Designing a minibinder against a DinB family protein from Sporosarcina

The starting design was a helical minibinder of 91 residues, set against a DinB family protein from Sporosarcina with its third and fourth helices facing the target. The structures described here were computed rather than measured, and so was every verdict on whether a change strengthened, weakened or maintained binding.

Target sequence: MRTLTIEILNQMNFTRLYTLGRLEKTIDAEWDTQPTGFSNTIRWNAGHIYVTLEYFVHLVDKEYEIVNAEWIPLFVRGSSPAIWEGDIPSNEEMVVALTEQTARLKEVLSGKIEEPLENPIDFGNHTIKTIGALILFAIWHEGLHTGIIDGLNRATVN

Starting design: MPEPDFSKESLKEFYKILQEYIKKFDDKNDDDFFEDFDEDEAEELLKELRKKFSSEDIYDMILFLLFFQRPRGSNPKIFKFLVLLFKLVRR

Predicted structure:
Amino acid sequence: MRTLTIEILNQMNFTRLYTLGRLEKTIDAEWDTQPTGFSNTIRWNAGHIYVTLEYFVHLVDKEYEIVNAEWIPLFVRGSSPAIWEGDIPSNEEMVVALTEQTARLKEVLSGKIEEPLENPIDFGNHTIKTIGALILFAIWHEGLHTGIIDGLNRATVN
Amino acid sequence: MPEPDFSKESLKEFYKILQEYIKKFDDKNDDDFFEDFDEDEAEELLKELRKKFSSEDIYDMILFLLFFQRPRGSNPKIFKFLVLLFKLVRR
């Protein structure tokens, strides 16, 4: 049980390092390129990874104040680059936020991975019942969007 | 134990209030909706919601609907409505 808890947190960290590695290799000018067939951009996917994990941690700890909450309208499901207004985080700001996020969240989640969620999250055929299961879902979710980042990079690199 | 957050019943009531309010604008496109639903109207609705729900519950229910609303993508009025309320409730 404790070993699996450590492995979940280690997987979260590895997933973020992979995401950051893909962003580091992204040409700065291509963060906002939207190739034919894509609904969004590299910047949107990076922001979406960030705000979604902030919200998940708020769900498991209501005293956790979402960091950069003003980014939520920019990156939450249903938003897109076409509707952006106000201060859009730069490439550097996004990388800093993603880097700081996992270090911060390892402290917040320490000792909580096996605890049940007060309010289980139901996705129809799938119910998330523990904090660990929510973090596993967040890891999968990040991997999905980093895969989209990889696809965007392939579609824009020439 | 932990201080109560919103219940499923409170979320259903909250969402029903939002849906009923949006129905006033169902016959309009997005541009007409924002002409009829401005910041003053949103503040009045928020005052009415605060009579029924705590400020903390309103904040959490708006976040829940933003992140877990049905992923239709075809109802921009609901999304834009929630974003406007989110900006107001954060102040």

On the binder's third helix, Leu63, Phe64, Phe67 and Phe68 gathered around the target's Tyr55. Binder Phe67 also reached target Val51, Thr52, Ile72 and Val76, while binder Phe68 extended to target Phe56, Leu59, Ile121 and Phe123. Binder Leu66 rested against target Val76, and binder Asp60 made a hydrogen bond to target His58 and a salt bridge to Lys62. From the fourth helix, Phe79, Val83 and Phe86 lay along the target's surface between Ile72 and Ile83, and just beyond that helix Arg90 paired with target Glu70.

Each candidate was made from the best design so far, called the parent, and compared with it. Changes are numbered along the binder.

1. Introducing F64L and F67V gave a large decline in predicted binding. In the third helix, Leu64 lay against target Tyr55 but lacked the backbone-mediated hydrogen bond that Phe64 had made to it. Val67 kept only Tyr55, giving up target Val51, Thr52, Ile72 and Val76. A small branched side chain probably could not fill the space the ring had occupied, and new contacts elsewhere, including some near the binder's N-terminus, did not compensate. The starting design remained the parent.

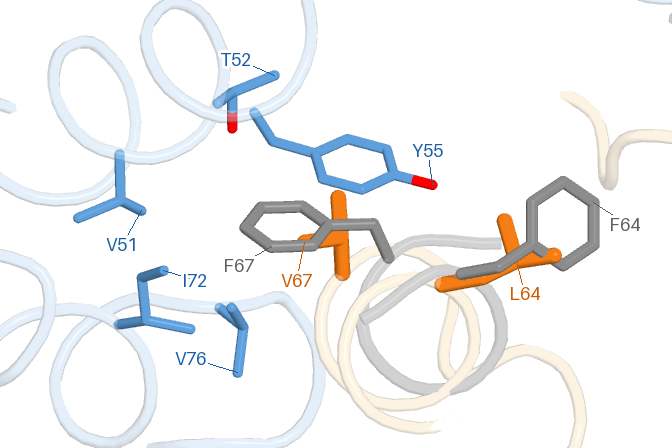
Close-up of F67V and F64L with target Val51, Thr52, Tyr55, Ile72 and Val76, showing old side chains in gray, new ones in orange and target residues in blue. These views use one predicted model apiece and draw its polar contacts as dashes; some don't hold up in repeat predictions, and the text doesn't count them.

2. The candidate with D5N and D60T was classed as lowering predicted affinity. Binder position 5, in the N-terminal loop, had no lasting contact as either aspartate or asparagine. Thr60 lost both the hydrogen bond to target His58 and the salt bridge to Lys62. Threonine has no charge to offer a lysine, which made this the likelier cause, though the two changes were not separated. Neither was kept.

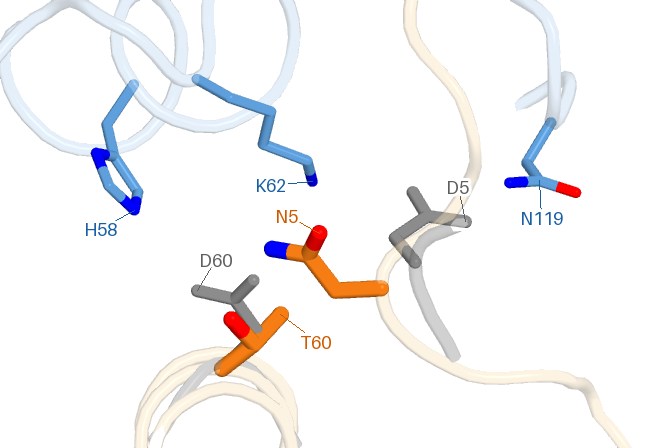
Close-up of D5N and D60T with target His58, Lys62 and Asn119.

3. Given F79Q and R90H, the binder was predicted to bind about as well as before. Phe79 had lain against target Val76, Gly78, Ser79 and Ile83, whereas the glutamine only grazed that loop. His90 stayed against target Glu70 without the salt bridge. Meanwhile binder Gln69 gained a hydrogen bond to target Arg77, and binder Lys87 met target Pro73. Either the lost contacts contributed little or these gains offset them. The parent was unchanged.

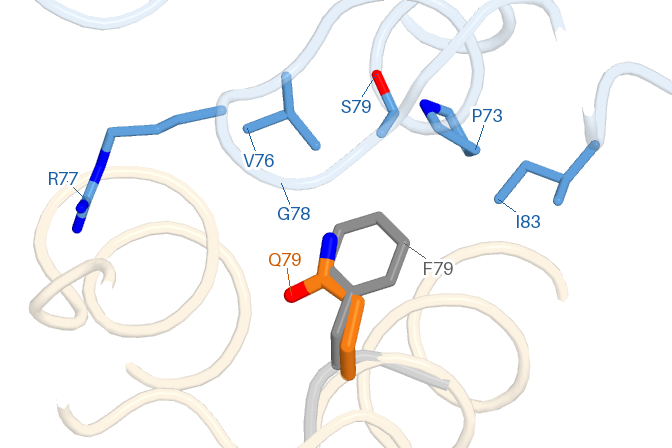
Close-up of F79Q with target Pro73, Val76, Arg77, Gly78, Ser79 and Ile83.

4. With D60H and F86E, binding was expected to fall far below that of the parent. His60 still hydrogen-bonded to target His58 but formed no salt bridge with Lys62. Glu86, in the fourth helix, scarcely reached target Ile72 and Pro73, which the phenylalanine had covered, and binder Arg90 lost its salt bridge as well. A carboxylate is a poor partner for such nonpolar side chains, so both changes plausibly did harm. They were discarded.

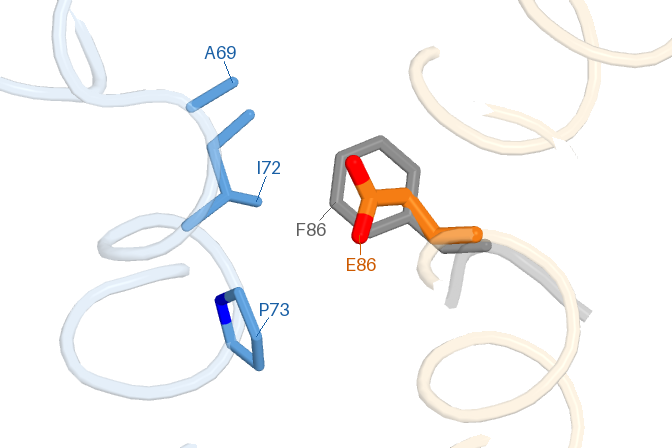
Close-up of F86E with target Ala69, Ile72 and Pro73.

5. The D5E and V83L candidate performed on par with the parent in the prediction. The longer Glu5 reached target Lys62, and Leu83 sat against target Pro73 as the valine had. Binder Phe79 lost touch with target Ile83, and the salt bridge from binder Arg90 disappeared. Position 83 seemed to have room for a somewhat larger aliphatic residue, but with no net gain the parent stayed.

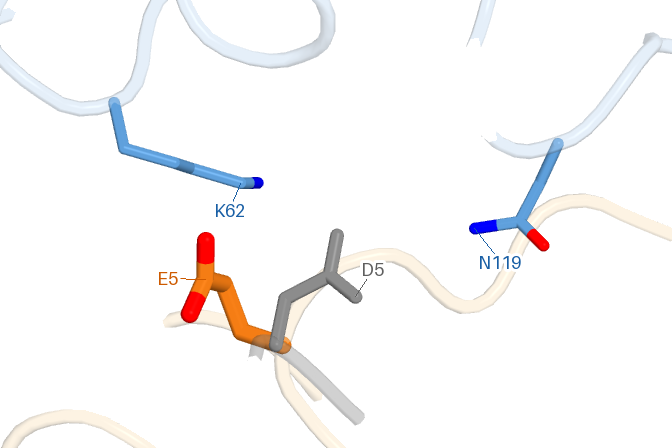
Close-up of D5E with target Lys62 and Asn119.

6. For L66R and F68L, the computed call was much worse. The candidate could not be placed reliably on the target, so its contacts could not be read. In the parent, Leu66 had met target Val76, and Phe68 had spanned the hydrophobic patch from target Tyr55 to Phe123. Putting a charge against a valine, close to target Arg77, may have been costly, but the shorter residue at 68 could also have contributed. Both changes were dropped.

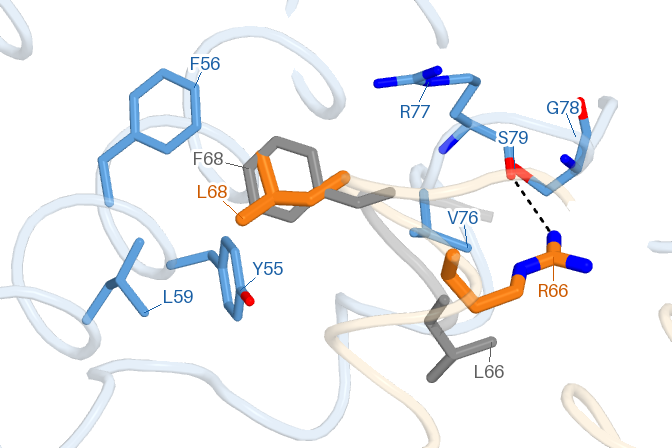
Close-up of F68L and L66R with target Tyr55, Phe56, Leu59, Val76, Arg77, Gly78 and Ser79.

7. Introducing L63A and L66M brought a steep drop in predicted binding, and no trustworthy arrangement of the complex emerged. Alanine removed most of the side chain that had leaned on target Tyr55, while methionine put a longer, more flexible chain where leucine had met target Val76. Both residues were nonpolar, which suggested that shape mattered on this face of the third helix as well as hydrophobicity. The pair was not carried forward.

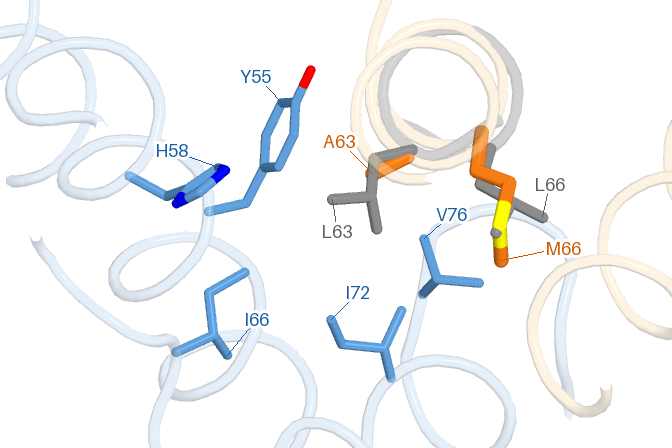
Close-up of L66M and L63A with target Tyr55, His58, Ile66, Ile72 and Val76.

8. The candidate with L63Y and F79Y was classed as strongly reducing predicted affinity. Its position on the target was too uncertain to interpret. Tyrosine at 63 might have crowded target Tyr55, while at 79 it added a hydroxyl to the ring beside the target's Gly78 and Ser79. The earlier tolerance of glutamine at 79 pointed tentatively toward 63, although a smaller residue says little about room for a larger one. The starting design stayed the parent.

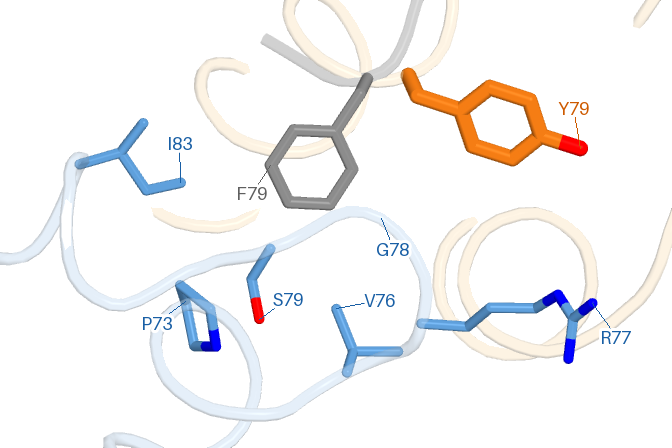
Close-up of F79Y, with the candidate laid onto the parent's pose, beside target Pro73, Val76, Arg77, Gly78, Ser79 and Ile83.

9. Given E3G and F86Y, the binder was predicted to bind the target better. Tyr86 kept the ring against target Ile72 and Pro73 and added a hydrogen bond to the backbone of Ala69. Where Glu3 had made no stable contact, Gly3 formed a backbone-to-backbone hydrogen bond with target Leu59, perhaps helped by glycine's flexibility. Binder Met1 and Pro2 also settled onto the target around Glu115 and Glu118. These gains apparently outweighed the loss of binder Arg90's salt bridge and of Phe79's contact with target Ile83. Neither change could be credited alone, and both passed into the new parent.

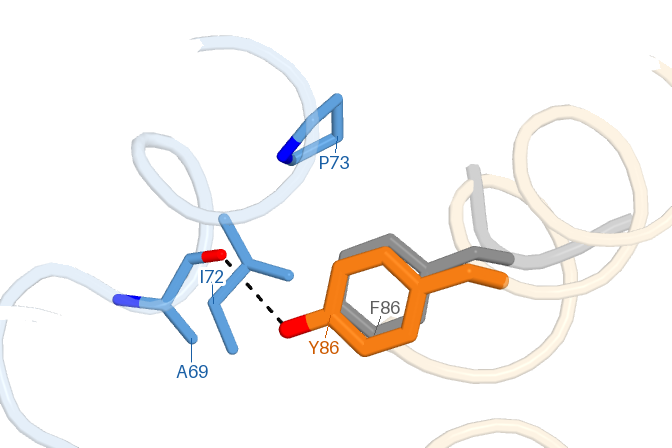
Close-up of F86Y with target Ala69, Ile72 and Pro73.

10. With F6V and L63F, binding was expected to decrease sharply from the new parent's level. No dependable docking was obtained. In the parent, binder Phe6 had made a backbone-mediated hydrogen bond to target Asn119, and Leu63 had rested on target Tyr55. Alanine, tyrosine and phenylalanine at 63 had now all accompanied large losses, suggesting a close fit for leucine, although each came with another change. This pair was set aside.

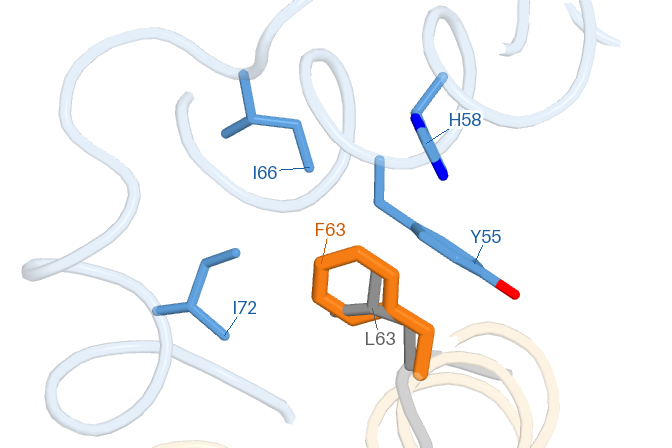
Close-up of L63F with target Tyr55, His58, Ile66 and Ile72.

11. The D5S and L66V candidate performed worse than the parent in the prediction. Binder position 5 only brushed the target before and after. Val66 still touched target Val76, and binder Phe79 shifted from target Ser79 to Arg77. The contacts did not clearly explain the decline, though valine is shorter than leucine and less comfortable in a helix. The parent was retained.

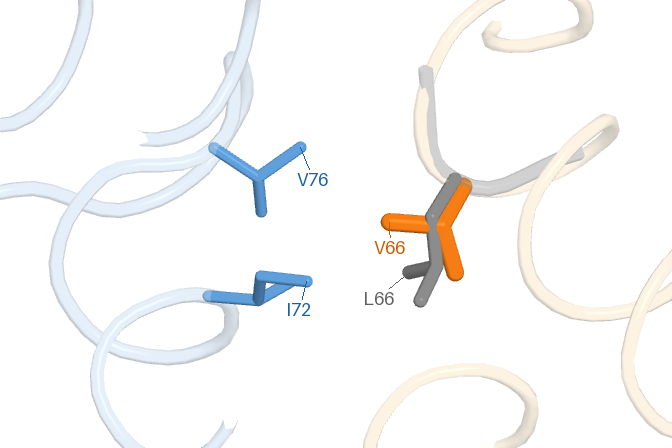
Close-up of L66V with target Ile72 and Val76.

12. For Y59W and R90A, the computed call was worse. Binder Tyr59, in the third helix, had only skimmed target His58 and Ile66, and the larger tryptophan found no firmer contact. Ala90 lost the arginine's contacts with target Ala69 and Glu70. Since histidine had earlier been tolerated at 90, some side-chain reach may have mattered there more than charge, but the tryptophan could equally have been responsible. Neither was adopted.

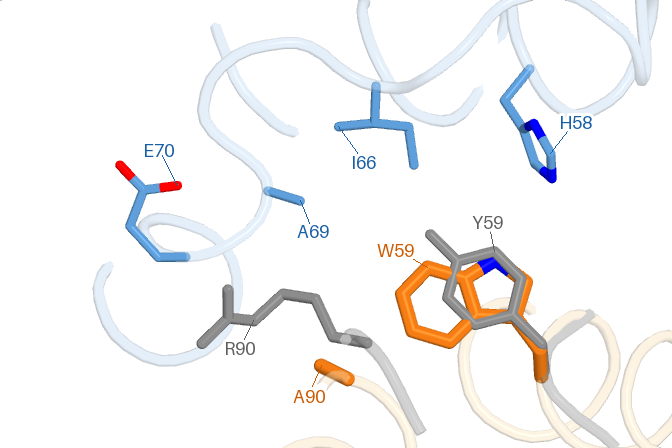
Close-up of R90A and Y59W with target His58, Ile66, Ala69 and Glu70.

13. Introducing F6Q and F68V produced no real shift in predicted binding. Gln6 lost the hydrogen bond to target Asn119. Val68 kept target Tyr55 and Phe123 but no longer reached Phe56, Leu59 or Ile121. Binder Met1 and Pro2 also lost contacts, and binder Arg70 came near the like-charged target Arg77. The contacts did not explain why so much was tolerated, but a ring at 68 appeared dispensable, casting more suspicion on L66R in candidate 6. The parent stood.

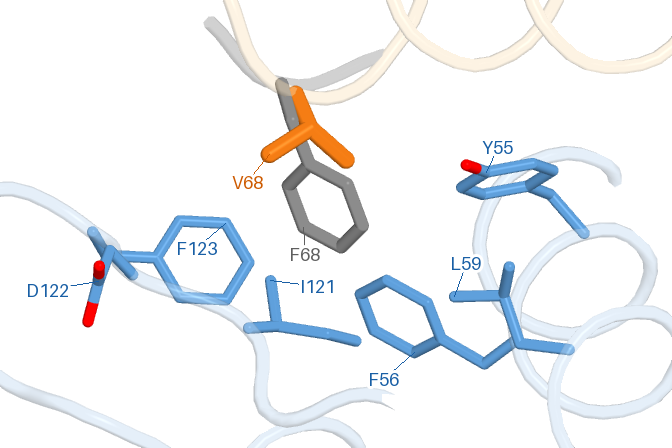
Close-up of F68V with target Tyr55, Phe56, Leu59, Ile121, Asp122 and Phe123.

14. The candidate with M1Y and F67I was classed as greatly reducing predicted affinity. Tyr1 lay against target Lys112, Glu115 and Ile131 and made backbone hydrogen bonds to Pro116 and Glu118, while binder Pro2 lost its hold on that region. Ile67 kept target Tyr55, Ile72 and Val76 but fell short of Val51 and Thr52. Valine at 67 had lost those same residues, so the ring's reach probably mattered. Both changes were rejected.

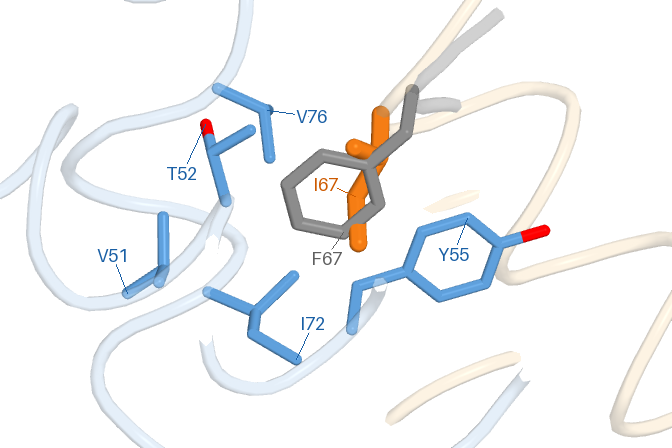
Close-up of F67I with target Val51, Thr52, Tyr55, Ile72 and Val76.

15. Given D60T and Q69A, the binder was predicted to bind less well. Binder position 69, in a loop, had no persistent contact in parent or candidate. Thr60 again lost target His58 and Lys62. Several N-terminal contacts also slipped, and binder Arg70 approached target Arg77. A repeated decline with a different accompanying change strengthened the case for aspartate at 60. The parent was kept.

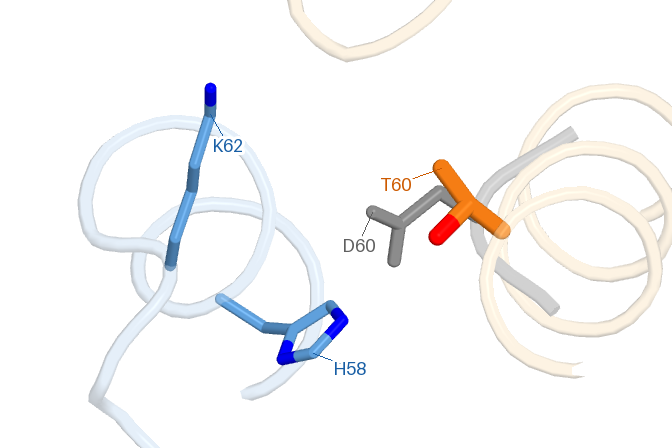
Close-up of D60T with target His58 and Lys62.

16. With P2K and F68M, binding was expected to increase relative to the parent. Lys2 gave up the proline's contacts with target Glu115 and Ile131 but extended its backbone hydrogen bonding from Glu118 to Val60 and Asn119. Unlike proline, lysine has a backbone NH to donate, which may have helped, and it made no salt bridge. Binder Met1 moved against target Asp61, Lys112 and Ile131, while binder Pro4 lost target Ile121 and Phe6 lost its hydrogen bond. Met68 held only target Tyr55 and Phe123, as valine had. That hinted at the N-terminus as the source of the gain, without isolating it. Both changes were carried forward.

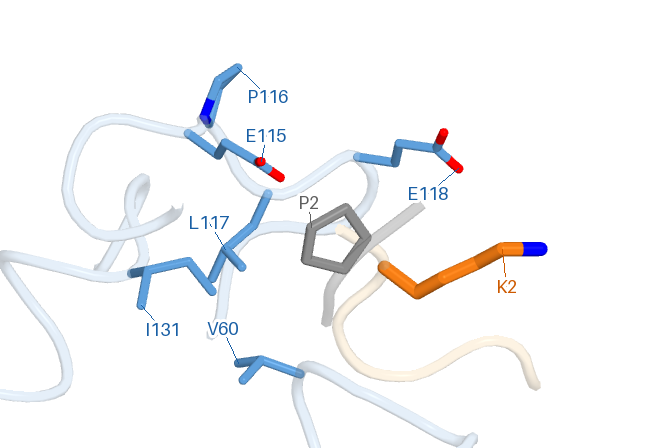
Close-up of P2K with target Val60, Glu115, Pro116, Leu117, Glu118 and Ile131.

Candidate 16 was the best design overall, carrying P2K, E3G, F68M and F86Y. It was predicted to bind better than the starting design, and its interface was modelled with confidence.

Final design: MKGPDFSKESLKEFYKILQEYIKKFDDKNDDDFFEDFDEDEAEELLKELRKKFSSEDIYDMILFLLFMQRPRGSNPKIFKFLVLLYKLVRR

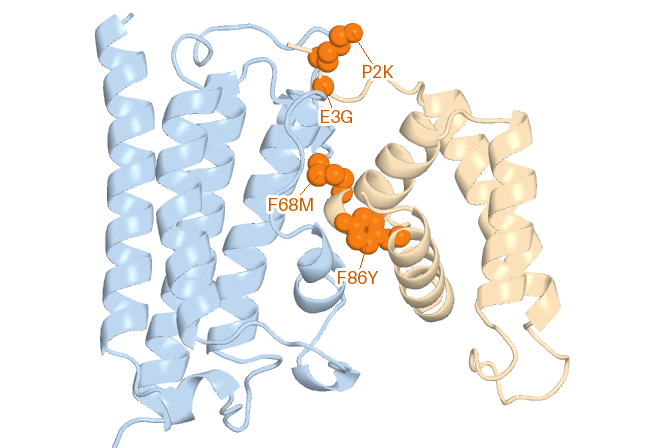
The whole final complex, with the target in pale blue, the binder in pale orange and side chains that differ from the start as orange spheres.

Because changes came in pairs, the lessons for single positions are inferences. The predictions favored a closely fitted hydrophobic center around target Tyr55 and Val76, with binder Leu63, Leu66 and a Phe67 that reached target Val51 and Thr52. Position 68 was more forgiving, accepting valine or methionine against target Tyr55 and Phe123.

Around that center, they favored aspartate at binder position 60 for target His58 and Lys62, and an aromatic ring at 86 over target Ile72 and Pro73, with tyrosine adding a hydrogen bond to the Ala69 backbone. They also favored an N-terminus, here with Lys2 and Gly3, able to pair its backbone with target Leu59, Val60, Glu118 and Asn119. Glutamine at binder position 79, leucine at 83 and histidine at 90 were tolerated. They argued against resizing binder Leu63 or Leu66, shrinking Phe67, removing the charge at 60, and placing a charge at 66 or 86, where the target presents nonpolar side chains.